# Reading antibody mutations against a heavy metal transporter

The target is a heavy metal transporter from the Terrabacteria group, possibly a single domain: MRKIARIENLDCAVCAAKLEKAISDIAGVNAASLNFISQRLSLDINDAEYASAVEKIHKVAKKLEPDCVIKGL

The starting antibody Fv, numbered sequentially along each chain: VH: EVQLVESGGGLVQPGGSLRLSCAASGFTFSSSDMSWVRQAPGKGLEWVSLIRARRGTTYYADSVKGRFTISRDNSKNTLYLQMNSLRAEDTAVYYCARYPITEDGSYFDVWGQGTLVTVSS VL: DIQMTQSPSSLSASVGDRVTITCQASQDINSFLNWYQQKPGKAPKLLIYDASKLQTGVPSRFSGSGSGTDFTFTISSLQPEDIATYYCQQDDALPITFGQGTKVEIK

A model of the two together, with the target as the first chain:
């Protein structure tokens, strides 16, 4: 399943790269692409693991970038 | 009607300084990311700088970093570009552009007419 | 920096012809690719965003496609008012970069 989410309050390229890597490493996430300029998070998530992956995405984001906000998952 | 009007261009000697202004109207300026994009005579488009509406974070092309400063005054609906240590290669038409972010991405949707900066001895 | 290479640099076509311009990115930019039209003496105008989406008010003869590194811009039936230079632009990474432009003329 492909999903496009909005991600706000992420203004640093290094920070975005670390978060992108962390999200791409989540079980059930087949691919992740984070564009902090356009505030887009593009995801390819295994359908069967969708709910679990989304929960982990939010947890990882809160841990690494407490101020960022992910919408549309 | 959304409108952007640049001013402050002109002839300046190398090493000089110039401040460009962009007056915005017809939209909520304080909520909009804004950018400067330039075009040397007969050449293509080159992104110069971007300023976020939220938190005011700024970004610059390497060619201008340390010499140019983008800023905004939300009370005056005005975007600025302070250009210091000007060089001949900074000669260009400077465009002010609105940079909206939507659910599908971001783009330069409204542009001013541009203001010419000429850096010459 | 992400280099954006357009082909061709210029072209001439007759009214009613299909015109195709390509844009190649030096790395995968997903769909973060926009197309602009610039008529002589005027500011650029956004035509296509997100690789394929038509900006409000832009005629349907303009279209875009592609993802990753290879993108295509098409004018399905060239009109006299389409004489302009066309630019692709990426914003997947800073610095934001434009292609070198493609000048379109009428034969």
């Amino acid at each position: 399943m492909r999903k496009i989410a909005r991600i706000e309050n992420l203004d640093c390229a290094v920070c975005a790269a670390k978060l992108e890597k962390a999200i791409s490493d989540i079980a059930g996430v087949n691919a992740a692409s984070l564009n902090f300029i356009s505030q887009r998070l593009s995801l390819d998530i295994n359908d069967a693991e969708y709910a679990s992956a989304v929960e982990k995405i939010h947890k990882v984001a809160k841990k690494l970038e407490p101020d960022c906000v992910i919408k549309g998952l | 009607e959304v409108q952007l009007v640049e001013s402050g261009g002109g002839l300046v000697q190398p090493g000089g300084s110039l401040r460009l202004s962009c007056a915005a109207s017809g939209f909520t300026f304080s909520s909009s990311d804004m950018s400067w994009v330039r075009q040397a005579p007969g050449k293509g488009l080159e992104w110069v700088s971007l300023i976020r509406a939220r938190r005011g974070t700024t970004y610059y092309a390497d060619s201008v970093k340390g010499r140019f400063t983008i800023s905004r005054d939300n009370s005056k609906n005005t975007l600025y570009l302070q250009m210091n240590s000007l060089r001949a290669e900074d000669t260009a038409v400077y465009y002010c552009a609105r940079y909206p972010i939507t659910e599908d991405g971001s783009y330069f949707d409204v542009w001013g007419q541009g203001t010419l900066v000429t850096v010459s001895s | 920096d992400i280099q954006m290479t357009q082909s061709p640099s210029s072209l001439s076509a007759s009214v009613g012809d299909r015109v195709t311009i390509t844009c190649q990115a030096s790395q995968d930019i997903n769909s973060f690719l926009n197309w602009y039209q610039q008529k002589p003496g005027k500011a650029p105008k956004l035509l296509i965003y997100d690789a394929s989406k038509l900006q409000t008010g832009v005629p349907s003869r303009f279209s875009g496609s592609g993802s990753g590194t290879d993108f295509t811009f098409t004018i399905s039936s060239l009109q006299p008012e389409d004489i302009a230079t066309y630019y692709c632009q990426q914003d997947d990474a800073l610095p934001i970069t434009f292609g070198q432009g493609t000048k379109v003329e009428i034969k």

Every structure and outcome here is a computed prediction, with no measurement behind it.

## Heavy-chain E103P + light-chain D92N

What does removing two negative charges from CDR-H3 and CDR-L3 do?

Result: A predicted gain, and this mutant becomes the parent sequence. Glu103 grazes target Arg6 and Arg40, while Pro103 grazes Ile4 and Arg40. Light-chain position 92 only brushes Asn35 and Ile37 either way. Such faint contacts leave the gain unexplained.

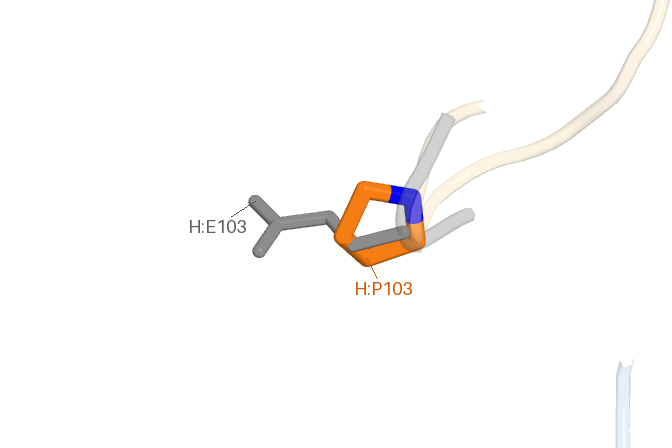
Heavy-chain E103P, with the old side chain gray and the new orange; target residues, blue in close-ups, are too distant to appear. In every panel, a dashed line is a polar contact in that particular model; the discussion ignores those that don't recur across predictions.

## Heavy-chain Y59L + Y99R

How do leucine and arginine compare with these two tyrosines?

Result: The predicted loss is large, with no reliable pose. In the parent sequence, Tyr59 hydrogen-bonds to target Asp11 and packs against it and Phe36, while Tyr99 rests on Ile37. Leucine lacks the hydroxyl and arginine brings charge to a hydrophobic contact, so either could be responsible.

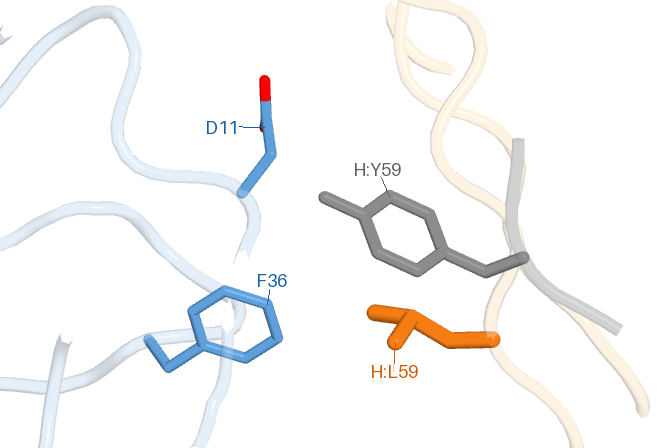
Heavy-chain Y59L beside target Asp11 and Phe36.

## Heavy-chain I101T + light-chain F32Y

What happens when two hydrophobic positions acquire hydroxyls?

Result: A large predicted gain makes this the parent sequence. Ile101 only packs against target Ser38 and Gln39. Thr101 keeps the Ser38 contact and hydrogen-bonds to Gln39 and Arg6, reaching Arg6 through its backbone too. Tyr32 adds Ser38 to phenylalanine's contacts with Asn35 and Arg40.

Elsewhere, the heavy-chain Pro103 backbone bonds to Arg40, while heavy-chain Arg52 loses its Asp11 salt bridge. Hydroxyls plausibly suit this polar patch, though neither mutation can take sole credit.

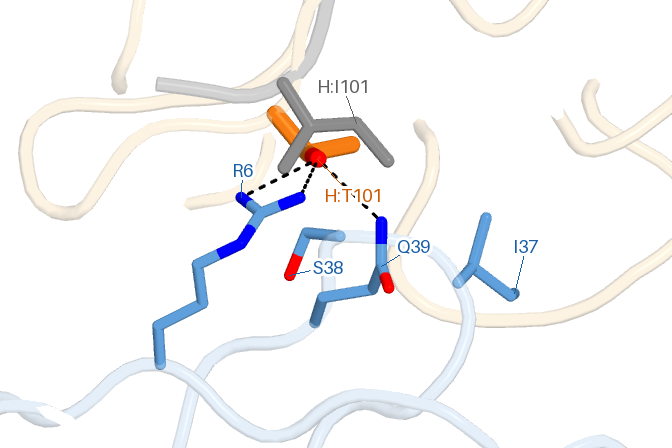
Heavy-chain I101T among target Arg6, Ile37, Ser38 and Gln39.

## Light-chain Y32F + N92D

What if both positions return to their starting residues?

Result: This brings a large predicted loss and no dependable pose. Tyr32 packs against target Asn35, Ser38 and Arg40, whereas Asn92 hardly meets the target. The missing hydroxyl or added charge may matter, but the severity is puzzling, since the starting design has both residues.

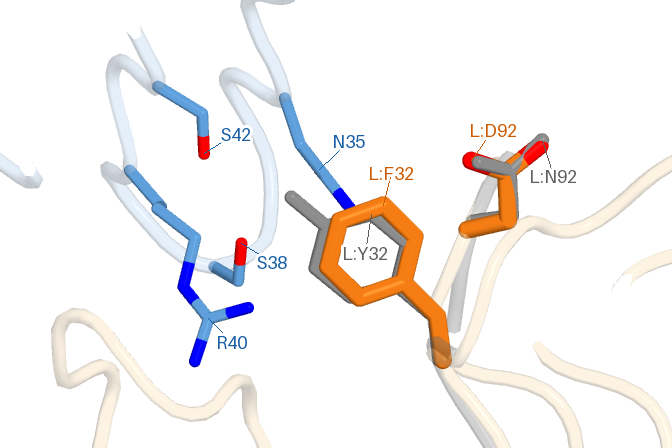
Light-chain Y32F + N92D laid onto the earlier design's pose, with target Asn35, Ser38, Arg40 and Ser42.

## Light-chain N30R + A93H

What do longer side chains do in CDR-L1 and CDR-L3?

Result: The mutant shows a predicted gain and is carried forward. Asn30 merely brushes target Ser33, but Arg30 forms a salt bridge with Glu20 and hydrogen-bonds to Ser33 and the Leu34 backbone. His93, like alanine, only grazes Ile37, making arginine's reach and charge the likelier explanation.

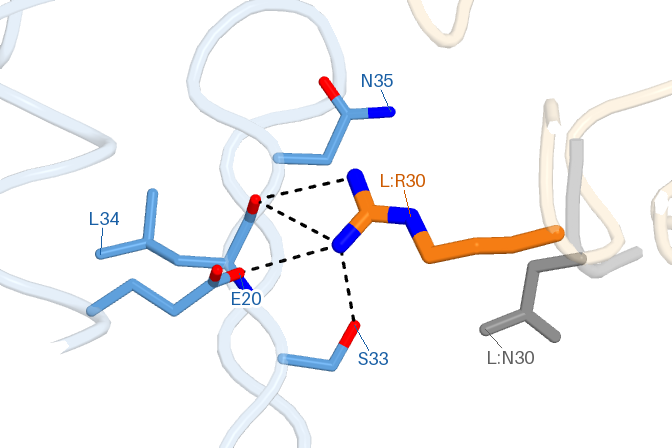
Light-chain N30R with target Glu20, Ser33, Leu34 and Asn35.

## Heavy-chain T101E + light-chain N92S

How does an acid near target Arg6 fare, alongside a smaller residue in CDR-L3?

Result: A large loss is predicted. Glu101 gives up threonine's hydrogen bonds and only skims Arg6, forming no salt bridge. Ser92 stays as peripheral as asparagine. Opposite charges need suitable geometry, which glutamate apparently lacks here.

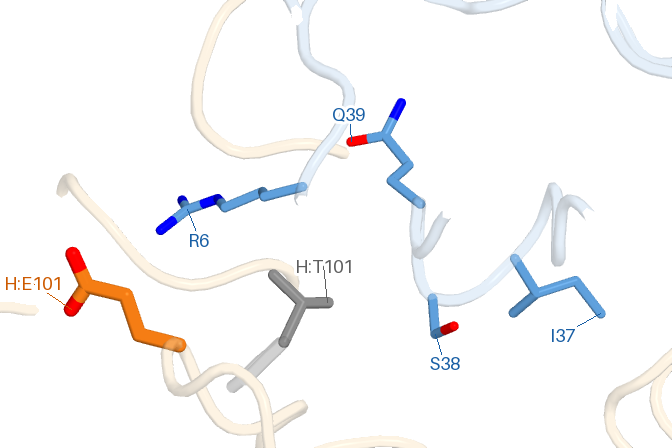
Heavy-chain T101E near target Arg6, Ser38 and Gln39.

## Heavy-chain R55K + light-chain D50P

What follows from changing two salt-bridging residues?

Result: No clear change is predicted, so the parent sequence stays. Lys55 still packs against target Asn9 but drops the Asp11 bridge, and Pro50 loses the Arg40 bridge. Light-chain Tyr32 gains a hydrogen bond to Arg40, perhaps compensating. Neither bridge appears essential.

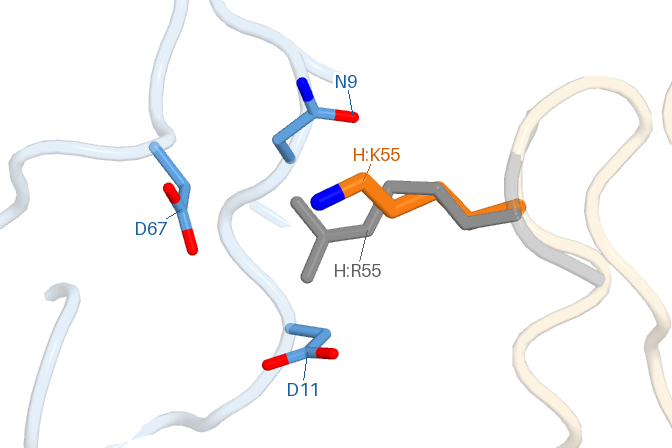
Heavy-chain R55K with target Asn9, Asp11 and Asp67.

## Heavy-chain T101F + light-chain S31D

How do an aromatic ring in CDR-H3 and an acid in CDR-L1 perform?

Result: They yield a predicted loss. Phe101 packs against target Ala5, Arg6, Gln39 and Arg40 without threonine's hydrogen bonds. Asp31 loses serine's faint touch on Arg40, and several heavy-chain contacts with Asp11 disappear. Broader packing seems a poor exchange for those polar bonds.

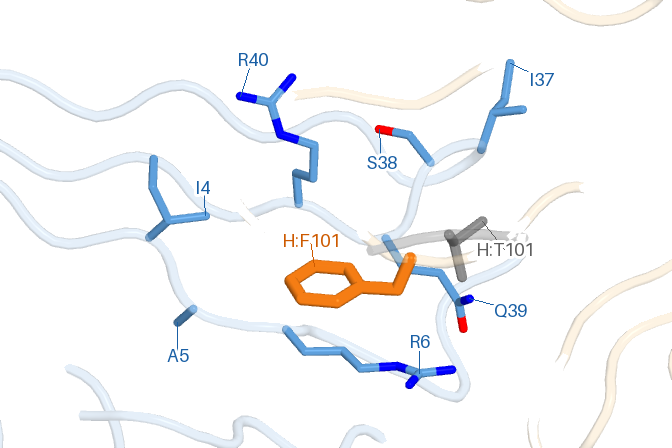
Heavy-chain T101F against target Ala5, Arg6, Gln39 and Arg40.

## Heavy-chain T101I + light-chain D91S

What does restoring isoleucine do when paired with serine in CDR-L3?

Result: The outcome is a large predicted loss. Ile101 packs against target Arg6, Ser38 and Gln39 without hydrogen bonding, and heavy-chain Pro103 loses its bond to Arg40. Ser91 retains the backbone bond to Asn35, so any cost of removing aspartate is not evident in its contacts.

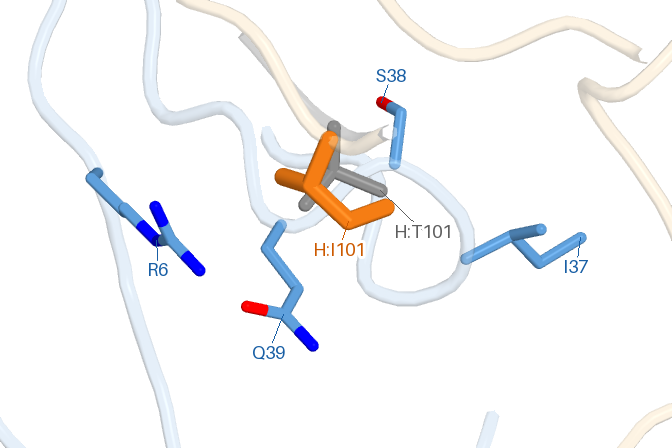
Heavy-chain T101I beside target Arg6, Ser38 and Gln39.

## Heavy-chain R52F + T101N

What about a ring in CDR-H2 and an amide in CDR-H3?

Result: Together they produce a large predicted loss. Phe52 still packs against target Ile37 but cannot reproduce arginine's hydrogen bonds to the Phe36 and Ile37 backbone. Asn101 keeps the backbone bond to Arg6, yet loses threonine's side-chain bonds to Arg6 and Gln39. Both changes probably contribute.

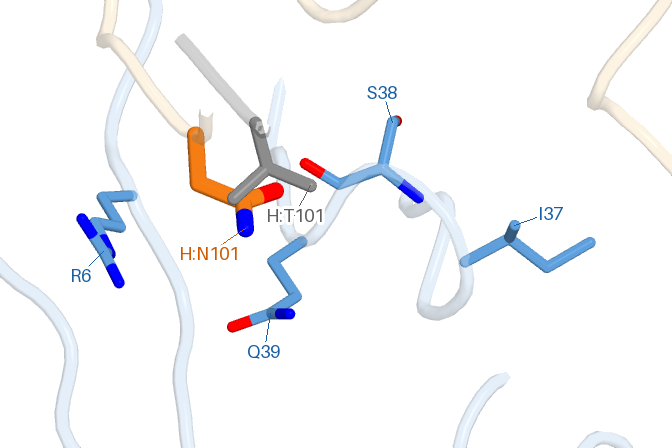
Heavy-chain T101N near target Arg6, Ser38 and Gln39.

## Light-chain R30L + D50E

What happens with a hydrophobic residue in CDR-L1 and a longer acid in CDR-L2?

Result: A loss is predicted. Glu50 preserves the salt bridge to target Arg40. Leu30 only brushes Ser33, surrendering arginine's bonds to Glu20, Ser33 and Leu34, which is the likelier cause.

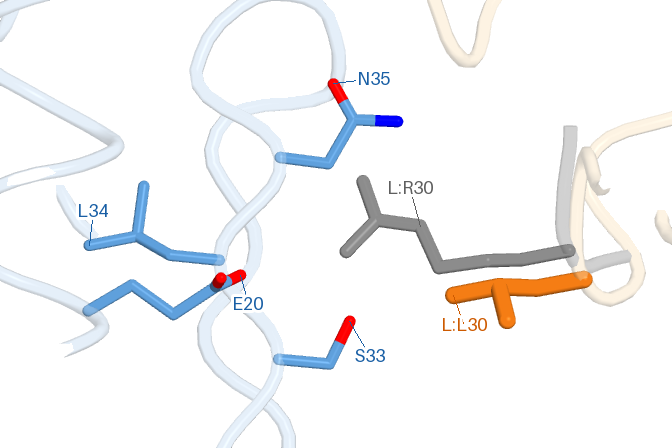
Light-chain R30L with target Glu20, Ser33 and Leu34.

## Heavy-chain T101I + light-chain R30N

How do the starting residues fare at these two sites?

Result: The pair gives a predicted loss. Ile101 packs against target Ser38 and Gln39 without hydrogen bonds. Asn30 just grazes Ser33, being uncharged and apparently too short to reach Glu20. Either missing set of bonds could matter.

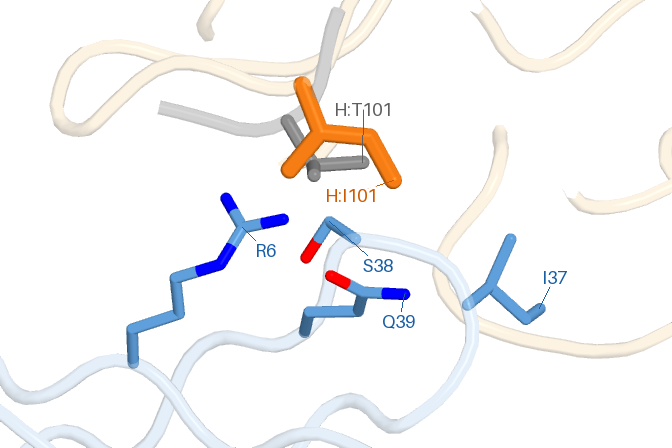
Heavy-chain T101I with target Arg6, Ser38 and Gln39.

## Heavy-chain S106T + light-chain S31Y

What comes of enlarging two serines while keeping their hydroxyls?

Result: The mutant suffers a large predicted loss. Thr106 adds a hydrogen bond to the target Ser38 backbone, and Tyr31 trades a faint Arg40 contact for a bond to Ser42. However, heavy-chain Thr101 loses its side-chain bond to Arg6 and its Ser38 packing, and heavy-chain Pro103 releases Arg40. The added bulk may unsettle CDR-H3.

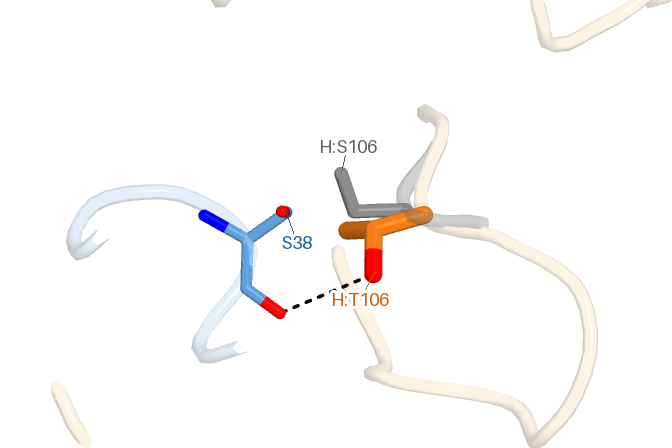
Heavy-chain S106T beside target Ser38.

## Heavy-chain T101I + light-chain N92D

What if isoleucine returns together with aspartate in CDR-L3?

Result: This is a predicted loss. Ile101 packs against target Arg6 and Gln39 in place of hydrogen bonding, and light-chain Tyr32 loses its Ser38 contact. Asp92 remains marginal, like asparagine, so the contacts point more toward the missing threonine.

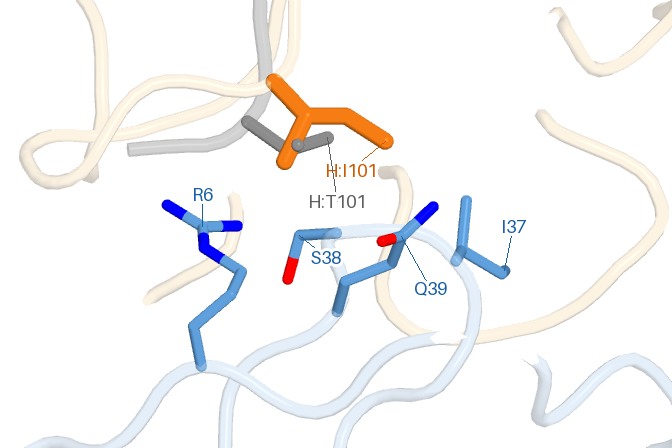
Heavy-chain T101I among target Arg6, Ile37, Ser38 and Gln39.

## Heavy-chain T57S + light-chain R30V

How do smaller side chains behave in CDR-H2 and CDR-L1?

Result: A predicted loss follows. Ser57 maintains threonine's hydrogen bond and packing with target Asp11, whereas Val30 makes no lasting contact. Losing arginine's bonds to Glu20, Ser33 and Leu34 probably accounts for it.

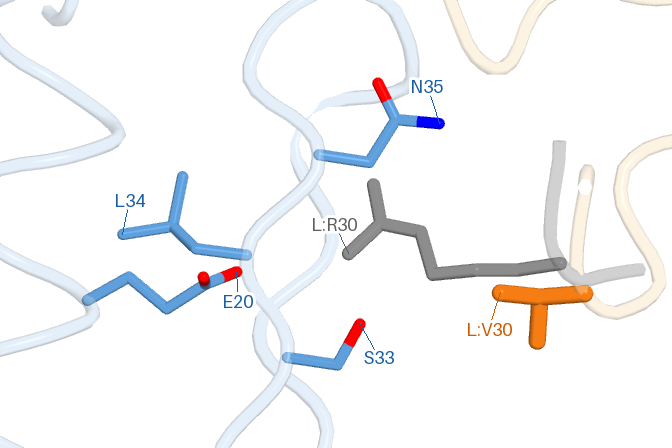
Light-chain R30V near target Glu20, Ser33 and Leu34.

## What the predictions favor

The best design carries heavy-chain I101T + E103P and light-chain N30R + F32Y + D92N + A93H, a large predicted gain over the start with a confidently modelled interface.

Its sequence: VH: EVQLVESGGGLVQPGGSLRLSCAASGFTFSSSDMSWVRQAPGKGLEWVSLIRARRGTTYYADSVKGRFTISRDNSKNTLYLQMNSLRAEDTAVYYCARYPTTPDGSYFDVWGQGTLVTVSS VL: DIQMTQSPSSLSASVGDRVTITCQASQDIRSYLNWYQQKPGKAPKLLIYDASKLQTGVPSRFSGSGSGTDFTFTISSLQPEDIATYYCQQDNHLPITFGQGTKVEIK

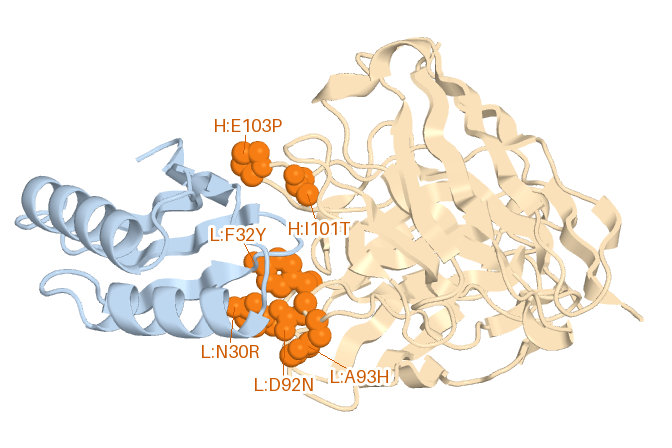
The final complex, with the target pale blue, the antibody pale orange and the side chains that differ from the start as orange spheres.

Because mutations come in pairs, preferences at single positions are inferences. The predictions favor a small hydroxyl-bearing threonine at heavy-chain 101, bonding to target Arg6 and Gln39, and a long, positive arginine at light-chain 30, reaching Glu20. Every mutant replacing either shows a predicted loss.

Around target Asn35 to Arg40, they favor light-chain Tyr32 and heavy-chain Tyr99 for packing, with heavy-chain Arg52 donating hydrogen bonds to the target backbone. Heavy-chain Tyr59 supplies a ring for Phe36 and a hydroxyl for Asp11. The salt bridges from heavy-chain Arg55 and light-chain Asp50 look more negotiable.

The changes to avoid are those that trade well-placed hydrogen bonds for hydrophobic packing, or add bulk around CDR-H3 at the expense of its existing contacts.